Changing a nanobody against ApaG

The target was protein ApaG from Chromohalobacter salexigens.

Target sequence: MSELVEHIQVHVEPEYQAGESAPGDQRYVFSYTITVHNRSAHSIQLLARHWKITQSSGKVQEVRGKGVIGQQPLIGPGQQFRYTSRAVLDGPVGVMEGSYTCLDTTEQRAFEVPIAAFRLAGPNQVH

Starting nanobody: EVQLVESGGGVVQPGGSLRLSCAASGSLSSLDLIYWYRQAAGIERELIATIQSNGIIDYVDSVKGRFTISRDNSENTMYLQMNSLRAEDTGLYYCAAYDLEDWRVERYWGQGTLVTVSS

The predicted pose of the binder on its target:
Amino acid sequence: MSELVEHIQVHVEPEYQAGESAPGDQRYVFSYTITVHNRSAHSIQLLARHWKITQSSGKVQEVRGKGVIGQQPLIGPGQQFRYTSRAVLDGPVGVMEGSYTCLDTTEQRAFEVPIAAFRLAGPNQVH
Amino acid sequence: EVQLVESGGGVVQPGGSLRLSCAASGSLSSLDLIYWYRQAAGIERELIATIQSNGIIDYVDSVKGRFTISRDNSENTMYLQMNSLRAEDTGLYYCAAYDLEDWRVERYWGQGTLVTVSS
Repeated sequence: MSELVEHIQVHVEPEYQAGESAPGDQRYVFSYTITVHNRSAHSIQLLARHWKITQSSGKVQEVRGKGVIGQQPLIGPGQQFRYTSRAVLDGPVGVMEGSYTCLDTTEQRAFEVPIAAFRLAGPNQVH
Repeated sequence: EVQLVESGGGVVQPGGSLRLSCAASGSLSSLDLIYWYRQAAGIERELIATIQSNGIIDYVDSVKGRFTISRDNSENTMYLQMNSLRAEDTGLYYCAAYDLEDWRVERYWGQGTLVTVSS
């Protein structure tokens, strides 16, 4: 029995934003562009996000919010949704991970889509 | 707590129009997502339209251009305007609402209103 989550792919492209950062003020801005690809036969609704950001210092930030970028997108079978958002760290390196809460609109059931940890690194950090 | 009651179903000829209503017993504006589903005899319930709290609307292809979802928070009612009706649109029409409480999905259903499209 295949779980719906096994057909939801999440791809993340992080990027340091030097023009929005101010290292002298301990402000490091990263963008992350996320593509959520629904390879299932059901439409899904993206309801909420949960992020955990761990900096190399050990400092942890958690964010929970409804939707993404002010939307709760409906993603049809074989379709994708792509968006860019930002994280602000007070150090140059961190790891971001989390999940989306989604609704299978066919089965009328909520499920979680995990987002594998990805690195946020400023310039001149480990390649 | 929210209760949803559909109305406006009936018998109509092909090519005709109907306006369905979904009245809420609680505040409609507090709900994150509102849906219309339909169910023909012997078939699974089919999502046909959704409206988000921010006003973004989605339709499935089979009704796009013919059906219009809207809501009126002052009347605490959601509407489905159905135009150019076809025999294939016959079925029970349900409204549903979903909300997040403590980051858990809460679901509310109506009982359905019957739409029959026949010559």

Every structure and binding outcome here was computed, and none was measured.

The first step, L33I+V105P, sent computed binding far down. The binder's Leu33, in CDR1, had rested on the target's Gln45 and Leu47, and its Val105, in CDR3, on the target's Ala110. The variant could not be placed reliably, so neither change could be singled out.

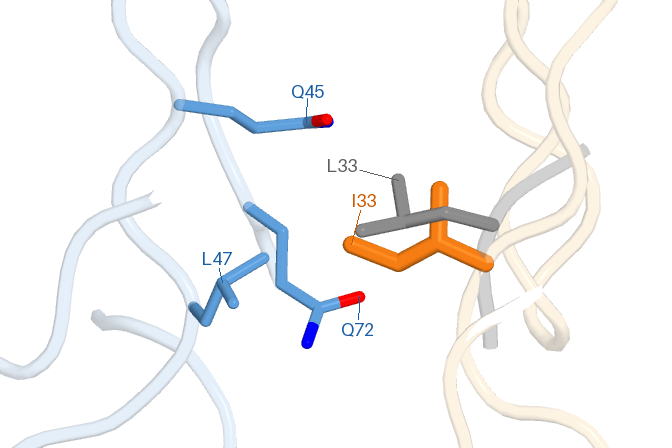
L33I is shown with the old side chain gray, the new one orange, and target Gln45, Leu47 and Gln72 blue. Dashes in these pictures mark polar contacts in a single prediction; the text goes by what most predictions agree on, which may be fewer bonds.

With V105Y+R107Y, again made on the starting design, the modelled interaction got much weaker. The binder's Arg107 had hydrogen-bonded to the backbone of target Gln108. A tyrosine may have been too bulky in place of Val105, but there was no trustworthy complex to inspect.

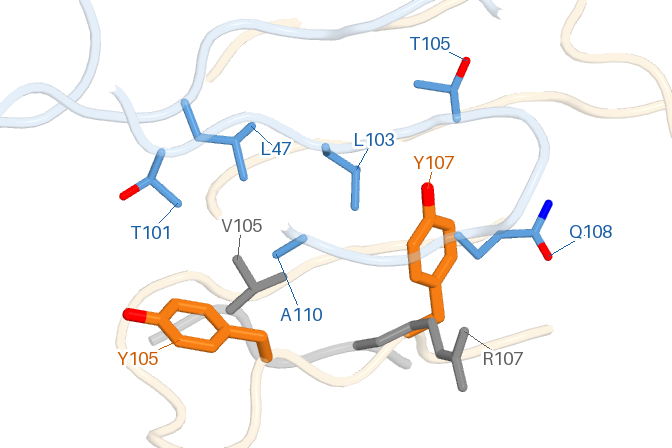
V105Y+R107Y is shown near target Leu103, Gln108 and Ala110.

L33V+R107Y was predicted to be beneficial and became the best design so far. The binder's Val33 touched target Gln45 and Gln72, while its Tyr107 traded the backbone hydrogen bond for packing against target Leu103 and Gln108. Since Tyr107 was acceptable here, Tyr105 looked the likelier problem in the previous step.

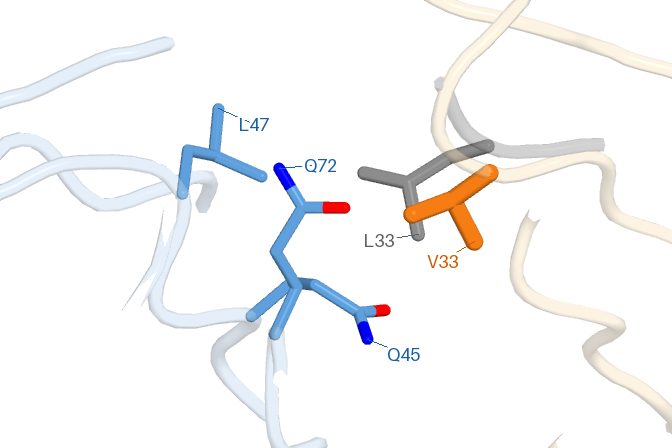
L33V is shown beside target Gln45, Leu47 and Gln72.

V33L, which put the leucine back, was predicted to be neutral. Either side chain reached target Gln45 and Gln72, suggesting that the preceding gain owed more to Tyr107. The binder kept Val33.

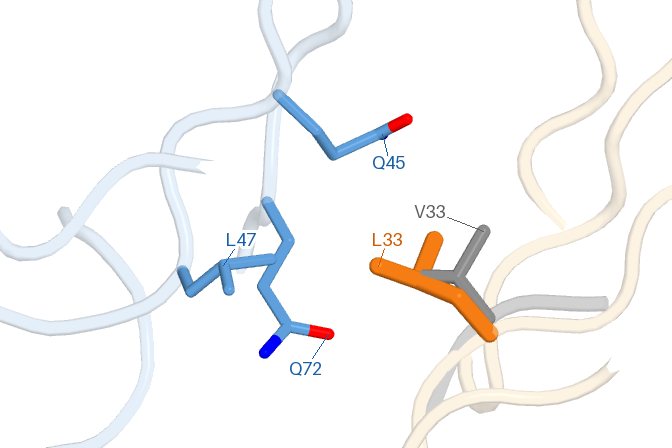
V33L is shown with target Gln45, Leu47 and Gln72.

V33I+N54S left computed binding about level. Isoleucine met the same two target glutamines. In CDR2, serine gave up Asn54's hydrogen bond to the backbone of target Gly70, so that bond appeared dispensable.

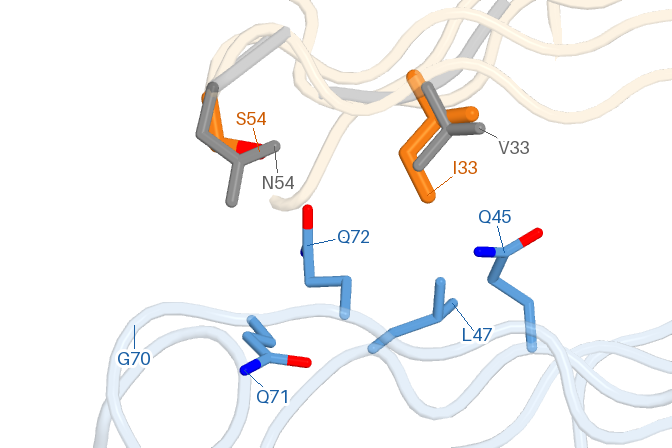
V33I+N54S is shown near target Gln45, Gly70 and Gln72.

The D32Y+Q52N variant was predicted to bind far more weakly. The binder's Asp32 had formed a salt bridge with target Lys66, and its Gln52 a hydrogen bond to the backbone of target Gln72. Removing the charge or shortening the amide could each have mattered, though no dependable binding geometry emerged.

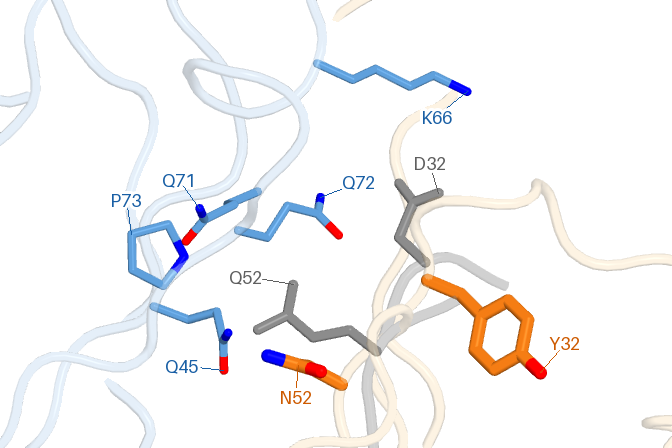
D32Y+Q52N is shown near target Lys66 and Gln72.

T50Q+W103Y was computed to be strongly unfavorable. The binder's Trp103 had lain across target Ala48, Arg64, Gly65 and Lys66. Tyrosine covered less of that patch but bonded to its backbone, and the binder's Gln50 bonded to target Gln45, which threonine had only grazed. Extra hydrogen bonds were evidently no guarantee, and packing on target Leu47 and Leu74 thinned elsewhere.

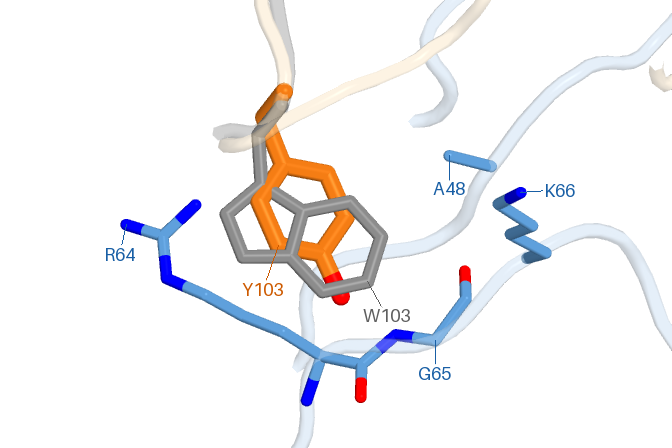
W103Y is shown against target Ala48, Arg64, Gly65 and Lys66.

With Y98L+V105P, computed binding went up, and both changes were carried forward. The binder's Tyr98 had touched target Leu103, whereas Leu98 reached target Leu47 as well, plausibly a better fit between greasy side chains. Pro105 kept valine's contacts with target Leu47 and Ala110 and may have stiffened CDR3. The two contributions could not be separated.

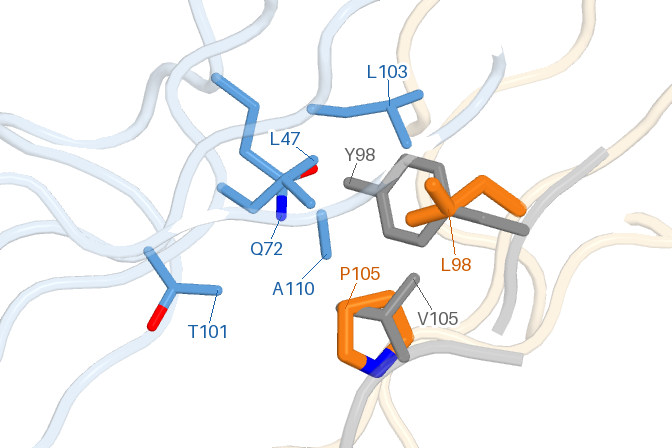
Y98L+V105P is shown with target Leu47, Leu103 and Ala110.

N54T+W103F made little difference to the modelled interaction. The hydrogen bond to target Gly70 went again. Phenylalanine lost target Ala48 but still covered Arg64 through Lys66, and the backbone of binder Leu100 gained a bond to that lysine.

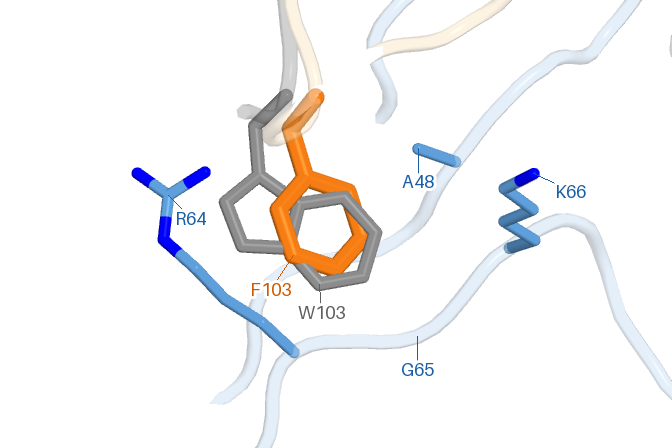
W103F is shown against target Ala48, Arg64, Gly65 and Lys66.

S53N+L98F was predicted to be neutral. The binder's Ser53 had only brushed target Gln72, and asparagine found no lasting partner. Its Phe98 added target Ala110 to the two leucines, while its Leu100 shifted packing from target Leu47 and Lys66 to Thr101, perhaps an even trade.

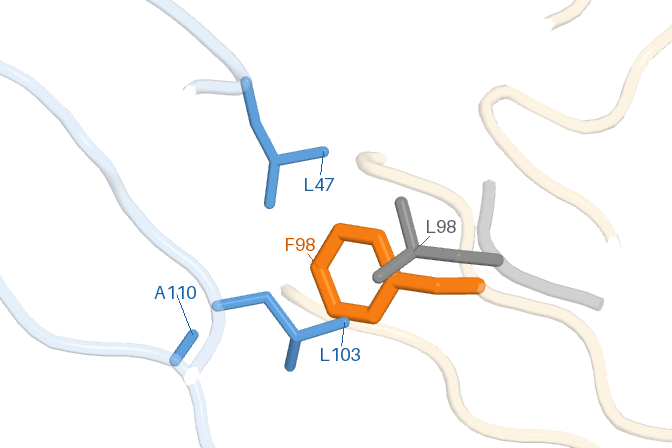
L98F is shown with target Leu47, Leu103 and Ala110.

After V33L+Y107R, computed binding stayed about the same. The binder's Leu33 added contact with target Gln72, and its Arg107 recovered the backbone bond to target Gln108 while leaving Leu103. This undid an earlier gain at no clear cost, so the value of those residues may have depended on the surrounding CDR3.

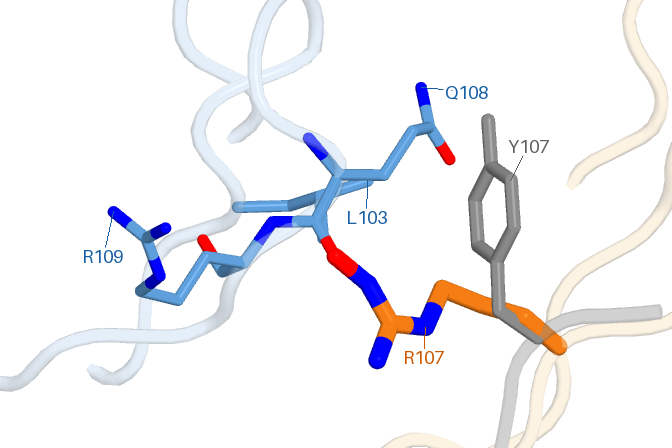
Y107R is shown beside target Leu103, Gln108 and Arg109.

D58N+E101R was predicted to be deleterious. Binder position 58 still lay against target Leu74, and position 101 had no stable contact before or after, so the local contacts did not explain it. Farther off, the binder's Asp32 and Val33 lost hold of target Gln72 and Gln45, respectively.

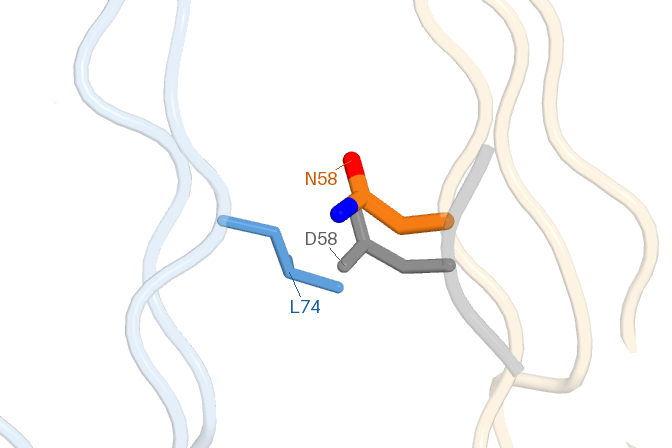
D58N is shown beside target Leu74.

L98W+W103L made the modelled interaction much weaker. The binder's Trp98 added target Ala110, but its Pro105 lost both that residue and target Leu47, as though the large ring had displaced it. Leucine at binder position 103 also covered only target Arg64 and Gly65. Either change could have been responsible.

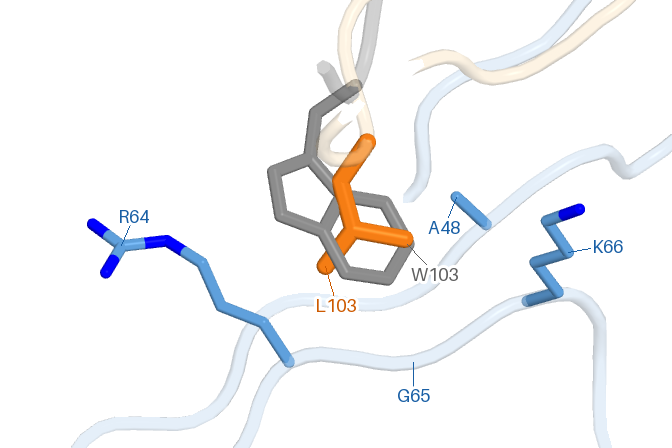
W103L is shown against target Ala48, Arg64, Gly65 and Lys66.

T50N+W103Q came out neutral in the prediction. Like threonine, the binder's Asn50 hardly reached the target, and its Gln103 only skimmed target Ala48 and Gly65. Despite its broad footprint, then, the tryptophan did not appear essential.

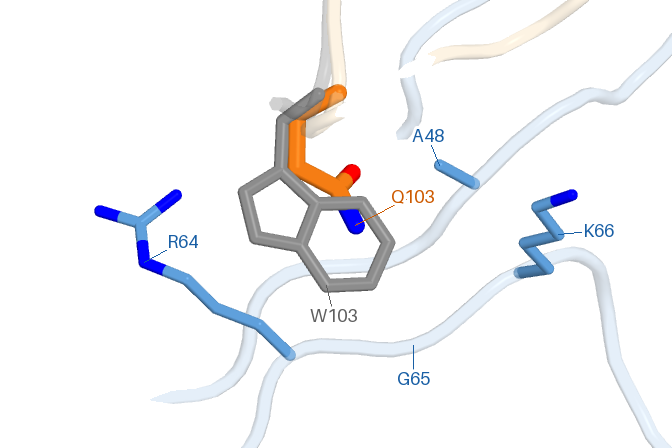
W103Q is shown near target Ala48, Arg64, Gly65 and Lys66.

The Y107M variant was predicted to bind more tightly and became the best design so far. Methionine kept target Leu103 and let go of Gln108, while the binder's Pro105 gained target Thr101. A flexible, nonpolar chain may have suited that leucine better than a rigid ring did.

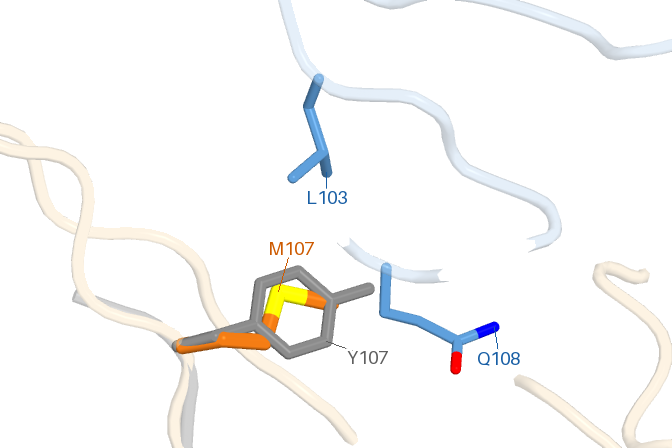
Y107M is shown beside target Leu103 and Gln108.

Computed binding went down sharply with Q52N+L98F. The binder's Asn52 still hydrogen-bonded to target Gln72, but no longer to its backbone, and the neighboring Asp32 and Val33 lost their glutamine contacts. Phe98 kept both target leucines and had been tolerated earlier, which cast suspicion on the shorter amide.

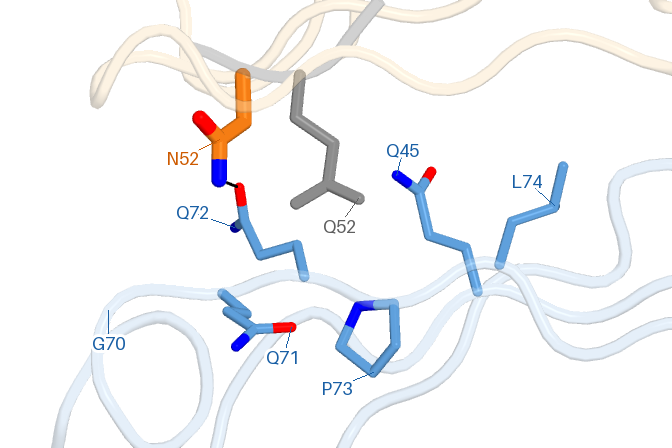
Q52N is shown near target Gln45, Gln71 and Gln72.

Y35T+W103T was computed to be highly unfavorable, and no reliable complex came out. The binder's Tyr35 had hydrogen-bonded to target Gln45 and leaned on target Leu103. Threonine was probably too short to do both, although a second aromatic ring had been removed at the same time.

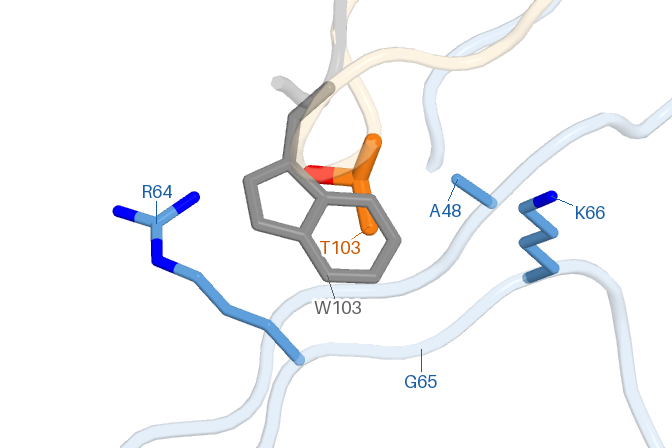
W103T is shown with target Ala48, Arg64, Gly65 and Lys66.

With Q52L alone, the modelled interaction got far weaker. Leucine still touched target Gln72 but had no polar group for its backbone, and the binder's Asp32 and Val33 again lost contacts. Together with the asparagine variants, this suggested that both the reach and the amide of glutamine mattered.

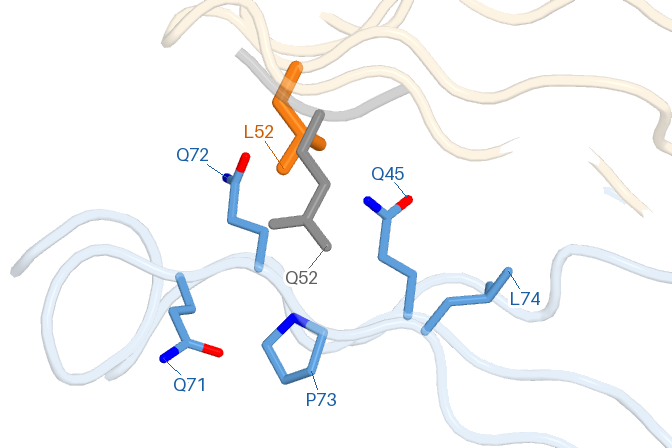
Q52L is shown near target Gln45, Gln72 and Pro73.

V33T was predicted to be deleterious. Threonine, close to valine in shape, added hydrogen bonds to target Gln45 and Gln72, but the binder's Asp32 lost its own bond and packing with Gln72. The new hydroxyl may have competed for a partner that was already well served.

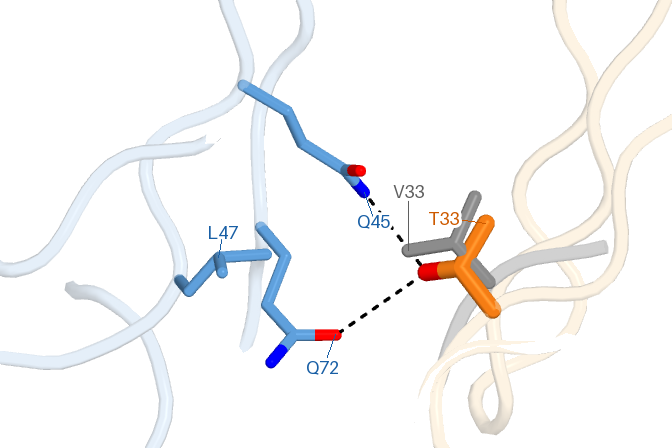
V33T is shown beside target Gln45, Leu47 and Gln72.

The best design overall carried L33V+Y98L+V105P+R107M. It was predicted to bind far more tightly than the start, with a confidently modelled interface.

Final sequence: EVQLVESGGGVVQPGGSLRLSCAASGSLSSLDVIYWYRQAAGIERELIATIQSNGIIDYVDSVKGRFTISRDNSENTMYLQMNSLRAEDTGLYYCAALDLEDWRPEMYWGQGTLVTVSS

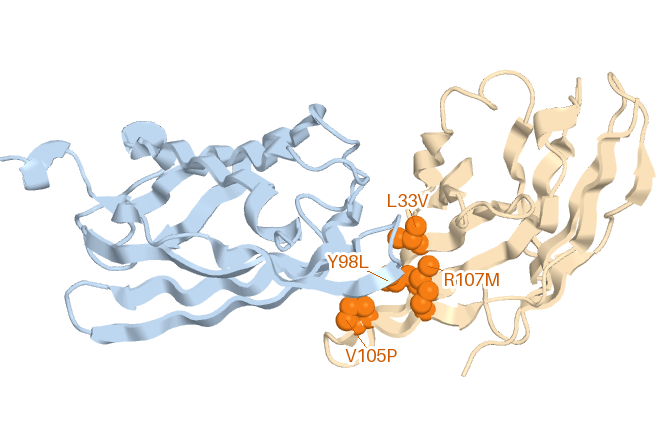
The whole complex is shown with the target pale blue, the binder pale orange and the side chains that differ from the start as orange spheres.

Taken together, the predictions favored nonpolar CDR3 side chains over the target's Leu47, Thr101, Leu103 and Ala110, supplied by the binder's Leu98, Pro105 and Met107. They also favored a polar anchor on target Gln72, above all the binder's Gln52 reaching its backbone. The binder's Asp32, paired with target Lys66, and its Tyr35, bonded to target Gln45, looked worth keeping, though neither was changed alone.

Binder position 33 did best with an aliphatic side chain, while position 54 accepted serine or threonine and position 103 phenylalanine or glutamine. The predictions argued against shortening Gln52 or making it nonpolar, against a hydroxyl at 33 and, less certainly, against tryptophan at 98 or tyrosine at 105.